The target was a DUF4303 domain-containing protein from Actinomycetes.

Target sequence: MSFDELADRLVVAGRAAFREARERNRGETFYSFALFSDVFAAYILPTCGTEEGLLRVAESYLAEFGGTVEEQAATLRWSPADSPYHMLGEEHFEGVLELLNRRGDPWQRLDDPDRDAFDAEVGGRFEACFRALARLDEEGLFGRGAERERVVVNILQGDQSEESILDNARRLNPPEALVRLERDMGEWAPG

Starting minibinder sequence: MKKMYFKLKKIKEKFPEELEEEFDEIVDEFEDSEEEIEENPKKFNVFLSKLTYLYWQYKANKK

The two are predicted to dock like this:
Amino acid sequence: MSFDELADRLVVAGRAAFREARERNRGETFYSFALFSDVFAAYILPTCGTEEGLLRVAESYLAEFGGTVEEQAATLRWSPADSPYHMLGEEHFEGVLELLNRRGDPWQRLDDPDRDAFDAEVGGRFEACFRALARLDEEGLFGRGAERERVVVNILQGDQSEESILDNARRLNPPEALVRLERDMGEWAPG
Amino acid sequence: MKKMYFKLKKIKEKFPEELEEEFDEIVDEFEDSEEEIEENPKKFNVFLSKLTYLYWQYKANKK
Repeated sequence: MSFDELADRLVVAGRAAFREARERNRGETFYSFALFSDVFAAYILPTCGTEEGLLRVAESYLAEFGGTVEEQAATLRWSPADSPYHMLGEEHFEGVLELLNRRGDPWQRLDDPDRDAFDAEVGGRFEACFRALARLDEEGLFGRGAERERVVVNILQGDQSEESILDNARRLNPPEALVRLERDMGEWAPG
Repeated sequence: MKKMYFKLKKIKEKFPEELEEEFDEIVDEFEDSEEEIEENPKKFNVFLSKLTYLYWQYKANKK
């Protein structure tokens, strides 16, 4: 099976999920939209972040751990699992999940005599994510002009290094959108 | 480690009650790995991925 169908379904699903996020949260300032996955691309799901949502989750961490809200927000900004809007619009991804299930779990190919099949499947799934996000960006889903420059579009995965986060972001965003991300990743060591 | 436990607590609040036993099993695995995770915090993300996968398998089978 080709990855063109996966990319097409990701475009349809991403358009629906991210439009829903914007419509339900009108008036909030979005700074992040991403496709979220594990390292094997066994699932692909939507996530997003707003300044207001970030502040809200930072307040809950402040109440539990102290410090300042600014300190807590700084540690949470680029953590999709902490976003109040993590997986918002996931129901639109049922067609993506169905296709991934038909292709099978990538780790089932770890015992494959030709390990290249495993690498090709995982790589192809992530390339489909890049293609889908690029098509949505061309449609203006993430804004245009100054609005676009306030938003980071990314592919995020568990166990991801700061270098990998930056590499993916650089493929998907104009440099002007990456100023804060580049600074923040330079300030925080992995782990 | 306190923030990792806090995050797991918040996730559990949103998790289907039908999966509570499976959720707790994954948390037990996390607890058994605390020393390793303190030395390599990125390993926490493995457990987040397991929880996400568990959730989506549940959603797929519920239909």

Every structure and binding effect we will discuss was predicted by computer, not measured.

## Variant 1: positions 6 and 56

We begin with two substitutions in the binder, F to I at position 6 and W to F at position 56. F6, on helix 1, lay against the target's S60, Y61, E64 and F65. W56, on helix 3, rested on the target's L45, E90 and L97.

This variant's predicted affinity sank far below that of the starting design, our incumbent. It settled into no reliable bound position. Shrinking two aromatic side chains may have cost too much packing, but we cannot divide the blame.

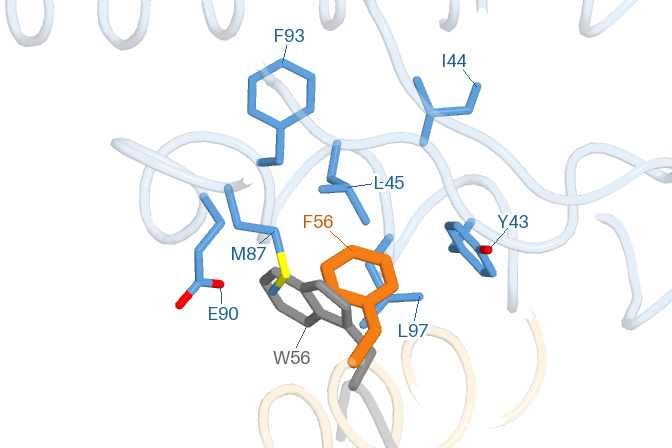
W to F at position 56, with the old side chain gray, the new one orange, and target residues including L45, E90 and L97 blue. Only one of the repeated predictions is pictured each time, with dashes for its possible hydrogen bonds; the text goes by what most predictions agree on, which may be fewer bonds.

## Variant 2: positions 3 and 56

Here W to F at position 56 came with K to H at position 3. K3, on helix 1, had touched the target's Y61 and F65 and hydrogen-bonded to its Q72.

The modeling suggested that the pair loosened binding relative to the incumbent. Again the binder's placement was uncertain. Histidine may have lacked lysine's reach, though the smaller ring at 56 was equally suspect.

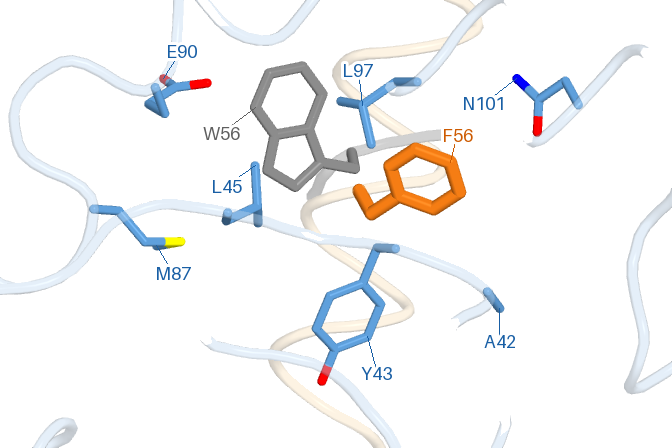
W to F at position 56, near the target's L45, M87, E90 and L97.

## Variant 3: positions 49 and 60

Next came S to D at position 49 and A to Y at position 60, both on helix 3. S49 had hydrogen-bonded to the target's Y43, while A60 only grazed the target's L97 and N101.

One would expect this variant to bind more tightly than the incumbent, and both substitutions were carried forward. D49 kept the hydrogen bond and met the target's D38, and Y60 leaned on the target's E94. Elsewhere, binder K42 gained a salt bridge to target E162, and binder N45 a hydrogen bond to the backbone of target G158. Tyrosine plausibly covered surface that alanine could not reach, although neither substitution was tested alone.

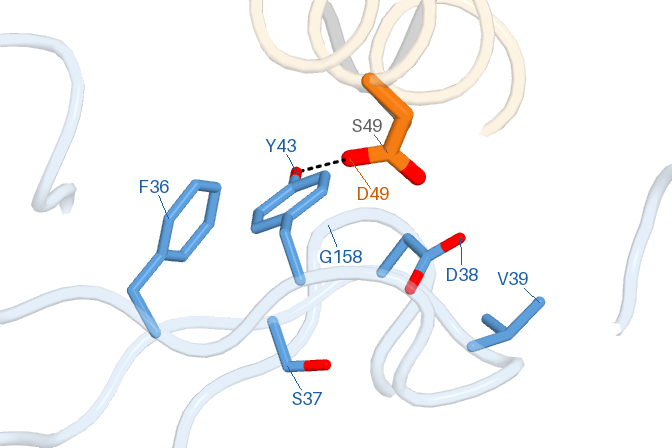
S to D at position 49, with the target's F36, D38 and Y43.

## Variant 4: positions 2 and 60

This variant introduced two arginines, K to R at position 2 and Y to R at position 60. K2, on helix 1, had touched the target's F65, and Y60 the target's E94.

Its predicted affinity fell below the incumbent's. R2 still touched F65, while R60 lay against the target's L97 and N101 and hydrogen-bonded to the latter. Perhaps a flexible chain was a poor exchange for a broad ring, even with that new bond.

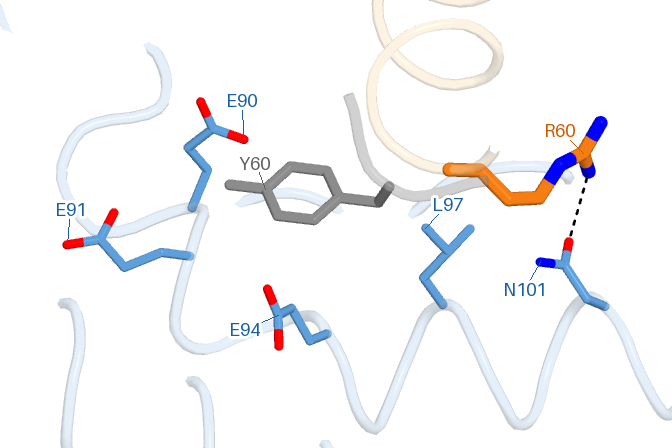
Y to R at position 60, with the target's E94, L97 and N101.

## Variant 5: positions 42 and 60

Now consider K to Q at position 42 with Y to A at position 60. From helix 3, K42 had formed the salt bridge to target E162 and a hydrogen bond to the backbone of target Q160. Y60 had rested on target E94.

The modeled complex pointed to looser binding than the incumbent's. Q42 merely brushed the target's D159 and Q160, and A60 scarcely reached the target's N101. Neutral glutamine cannot form a salt bridge on that acidic patch, so the lost charge, the lost ring or both likely mattered.

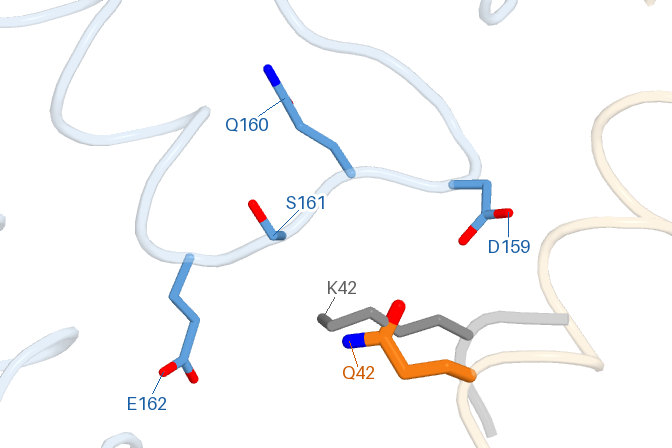
K to Q at position 42, beside the target's D159, Q160 and E162.

## Variant 6: positions 49 and 60

The next pair was D to F at position 49 and Y to G at position 60. D49 had engaged the target's D38 and Y43, and Y60 the target's E94.

One would expect this variant to bind far more weakly than the incumbent. F49 touched D38 and Y43 but lost the hydrogen bond, and G60 made no lasting contact. Phenylalanine's ring offers no polar group, and glycine tends to destabilize helices, so either could have contributed.

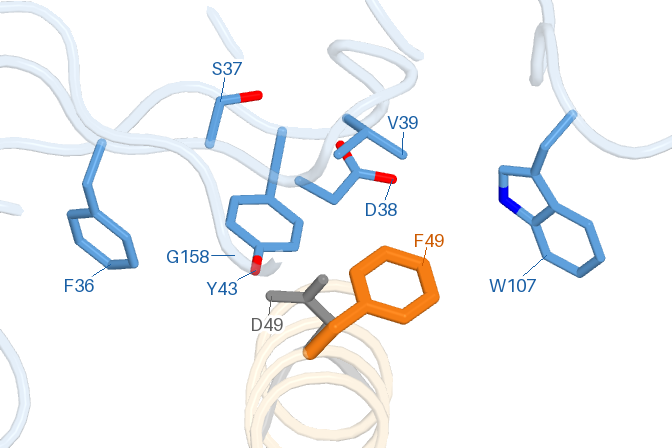
D to F at position 49, among the target's F36, D38, Y43 and W107.

## Variant 7: positions 46 and 60

Staying on helix 3, we come to V to Y at position 46 and Y to V at position 60. V46 had no consistent partner on the target, whereas Y60 had the target's E94.

The computed affinity dropped below the incumbent's. Y46 found no partner either, and V60 touched the target's L97 instead of E94. Valine, smaller and less comfortable in a helix, probably could not stand in for the tyrosine.

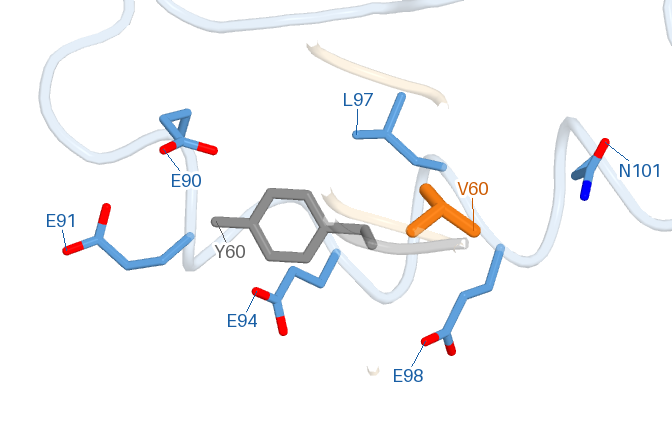
Y to V at position 60, facing the target's E94, L97 and N101.

## Variant 8: positions 49 and 55

This time D to G at position 49 accompanied Y to Q at position 55. D49 had contacted the target's D38 and Y43. Y55, also on helix 3, had lain against the target's M87 and E90, hydrogen-bonding to the glutamate.

The model suggested that these substitutions loosened binding greatly versus the incumbent. G49 reached Y43 through a backbone hydrogen bond, Q55 barely met M87, and binder N45 lost its bond to target G158. New contacts elsewhere, including binder T52 with target F36, apparently could not make up for the lost packing and a possibly floppier helix.

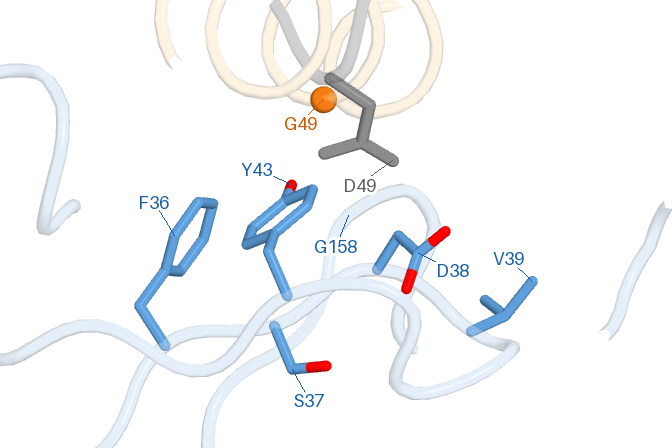
D to G at position 49, with the target's D38, Y43 and G158.

## Variant 9: positions 7 and 56

Then came K to Y at position 7 and W to K at position 56. K7, on helix 1, had formed a salt bridge with the target's D82, and in this incumbent W56 rested on the target's L97.

One would expect much weaker binding than the incumbent's, and no dependable bound arrangement emerged. We can only reason from chemistry: one substitution removed a charge pair, and the other put a charge where a leucine would favor a nonpolar neighbor.

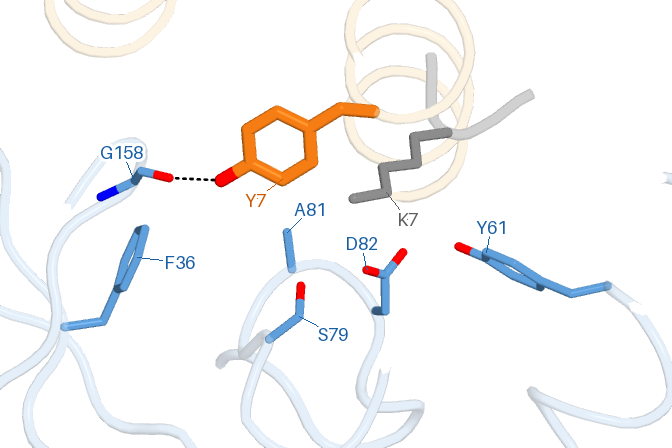
K to Y at position 7, near the target's Y61, A81 and D82.

## Variant 10: positions 17 and 56

Here E to D at position 17 was paired with W to F at position 56. E17 sat in a binder loop without a regular target contact, and W56 lay on the target's L97.

The variant's predicted affinity sank below the incumbent's. D17 remained out of contact and F56 still touched L97, but binder Y53 no longer packed against target D105. Since the loop change was conservative, phenylalanine seemed the likelier cause, perhaps filling the site less well.

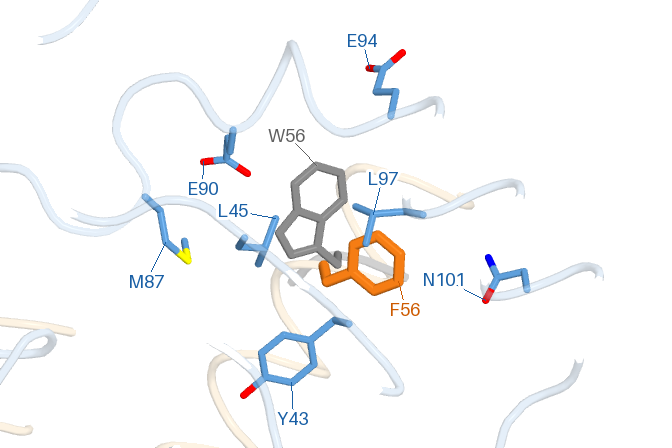
W to F at position 56, with the target's Y43, L45 and L97.

## Variant 11: positions 49 and 56

Now take D to H at position 49 and W to M at position 56. D49 had touched the target's D38 and hydrogen-bonded to its Y43, while W56 had touched its L97.

The modeled complex suggested tighter binding, and this variant became the incumbent. H49 kept aspartate's partners, reached the target's F36 and hydrogen-bonded to the backbone of target Q157. M56 touched the target's L45 as well as L97.

Why might that have helped? Histidine combines a ring with hydrogen-bonding nitrogens, and it removed a negative charge beside D38. Flexible methionine may have fitted the leucines better than a rigid ring. The credit belonged to the pair.

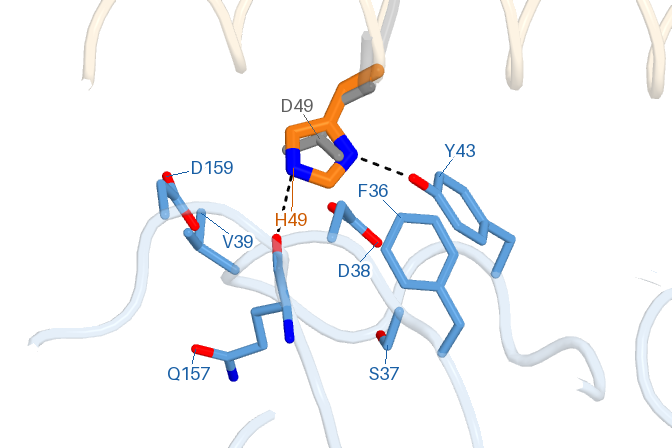
D to H at position 49, among the target's F36, D38, Y43 and Q157.

## Variant 12: positions 6 and 7

Back on helix 1, the substitutions were F to V at position 6 and K to T at position 7. F6 had nestled against the target's S60, Y61, E64 and F65, and K7 had paired with the target's D82.

One would expect this variant to bind far more weakly than the incumbent. It could not be placed on the target with confidence. Short, branched side chains probably sacrificed both the aromatic packing and the salt bridge, and may have weakened the helix too.

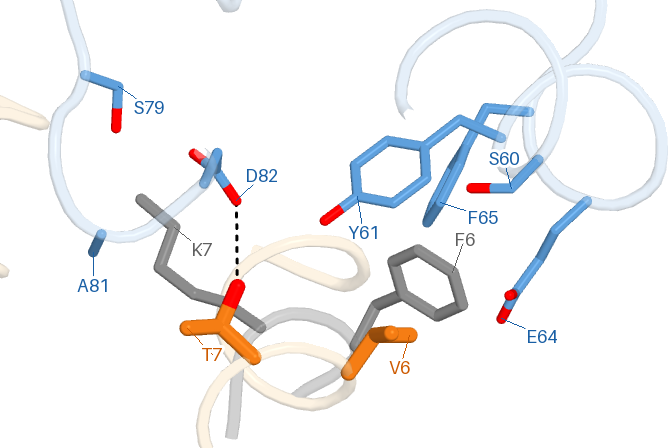
F to V at position 6 and K to T at position 7, with the target's Y61, E64, F65 and D82.

## Variant 13: positions 9 and 34

Next were K to R at position 9, on helix 1, and E to K at position 34, on helix 2. Neither original residue had held a steady contact with the target.

The predicted affinity rose above the incumbent's, and both substitutions were kept. R9 formed a salt bridge with the target's E64, while K34 stayed out of contact. Among other shifts, binder Q57 gained a hydrogen bond to target N101, and binder K59 lost its salt bridge to target E90. Arginine's reach offered one explanation, but the charge reversal at 34 could also have suited this acidic target from a distance.

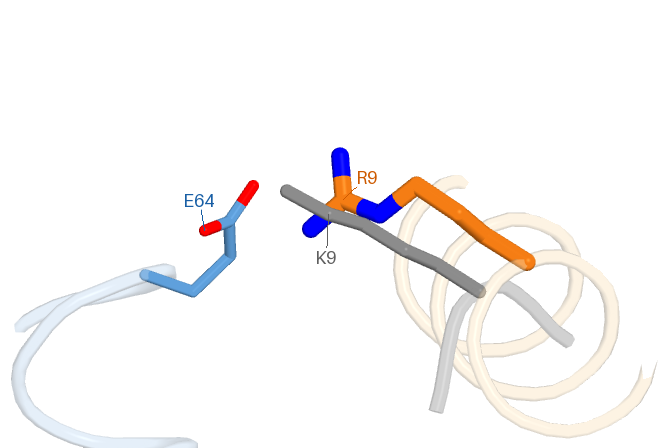
K to R at position 9, beside the target's E64.

## Variant 14: positions 2 and 9

This variant combined K to R at position 2 with R to A at position 9. K2 had only skimmed the target's F65, and R9 had held the salt bridge to the target's E64.

The modeled complex suggested essentially unchanged binding, so the incumbent stayed. A9 lost the bridge, while R2 settled against F65 and hydrogen-bonded to the backbone of E64. The gain may have offset the loss, or the bridge may never have contributed much.

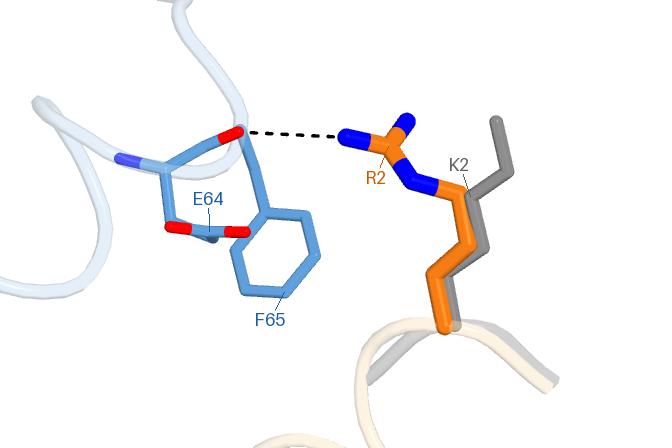
K to R at position 2, with the target's E64 and F65.

## Variant 15: positions 53 and 57

On helix 3, Y to M at position 53 came with Q to K at position 57. Y53 had lain against the target's A42 and Y43 and hydrogen-bonded to its D105. Q57 had hydrogen-bonded to the target's N101.

One would expect far weaker binding than the incumbent's. M53 preserved the packing, but both hydrogen bonds vanished, and K57 found no stable partner. Binder H49 also exchanged its contacts with target F36 and Q157 for packing on target Y43 and W107. The lost polar links may have helped hold helix 3 in place.

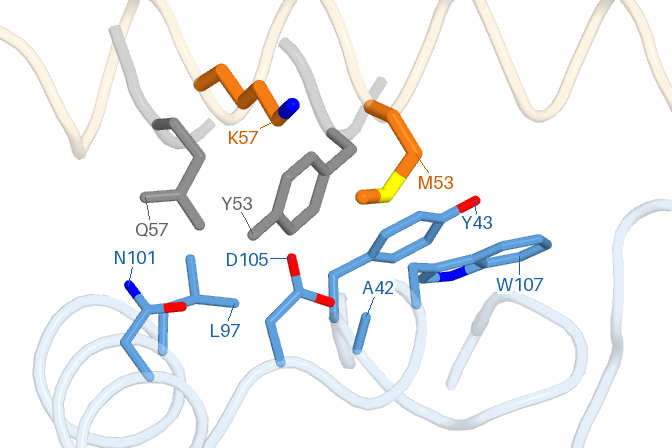
Y to M at position 53 and Q to K at position 57, with the target's A42, Y43, N101 and D105.

## What the predictions favored

The best design was variant 13, with predicted binding far stronger than the start's. It carried K to R at position 9, E to K at position 34, S to H at position 49, W to M at position 56 and A to Y at position 60, and its interface was modeled with confidence.

Final sequence: MKKMYFKLRKIKEKFPEELEEEFDEIVDEFEDSKEEIEENPKKFNVFLHKLTYLYMQYKYNKK

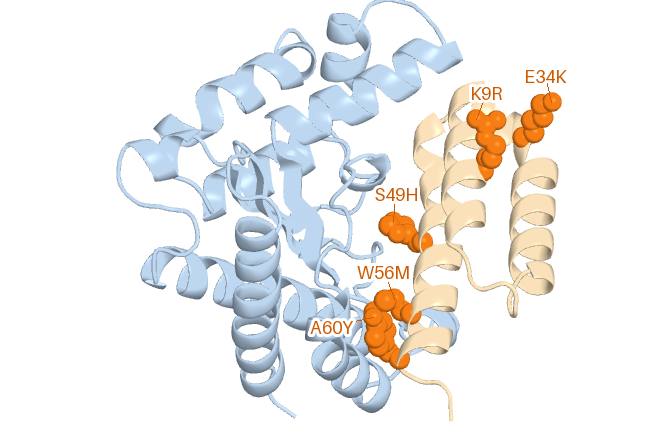
The whole final complex, with the target pale blue, the binder pale orange and side chains that differ from the start as orange spheres.

So what did this target want? Substitutions always came in pairs, so each lesson about a single position is an inference. On binder helix 1, the predictions favored an aromatic F6 against the target's Y61 and F65, surrounded by long, positive side chains: K3 for target Q72, K7 for target D82, and perhaps an arginine at 9 or 2 for target E64.

On helix 3, they favored a positive charge at 42 facing target E162, a hydrogen-bonding ring such as histidine at 49 beside target Y43, and a flexible, nonpolar methionine at 56 against target L45 and L97. Tyrosines at 53, 55 and 60 combined packing with hydrogen bonds to target D105 or E90, and glutamine at 57 supplied a polar link to target N101.

The predictions argued against shrinking the binder's F6, removing the charge at 7 or 42, putting phenylalanine or lysine at 56, putting phenylalanine or glycine at 49, and giving up any of those tyrosines.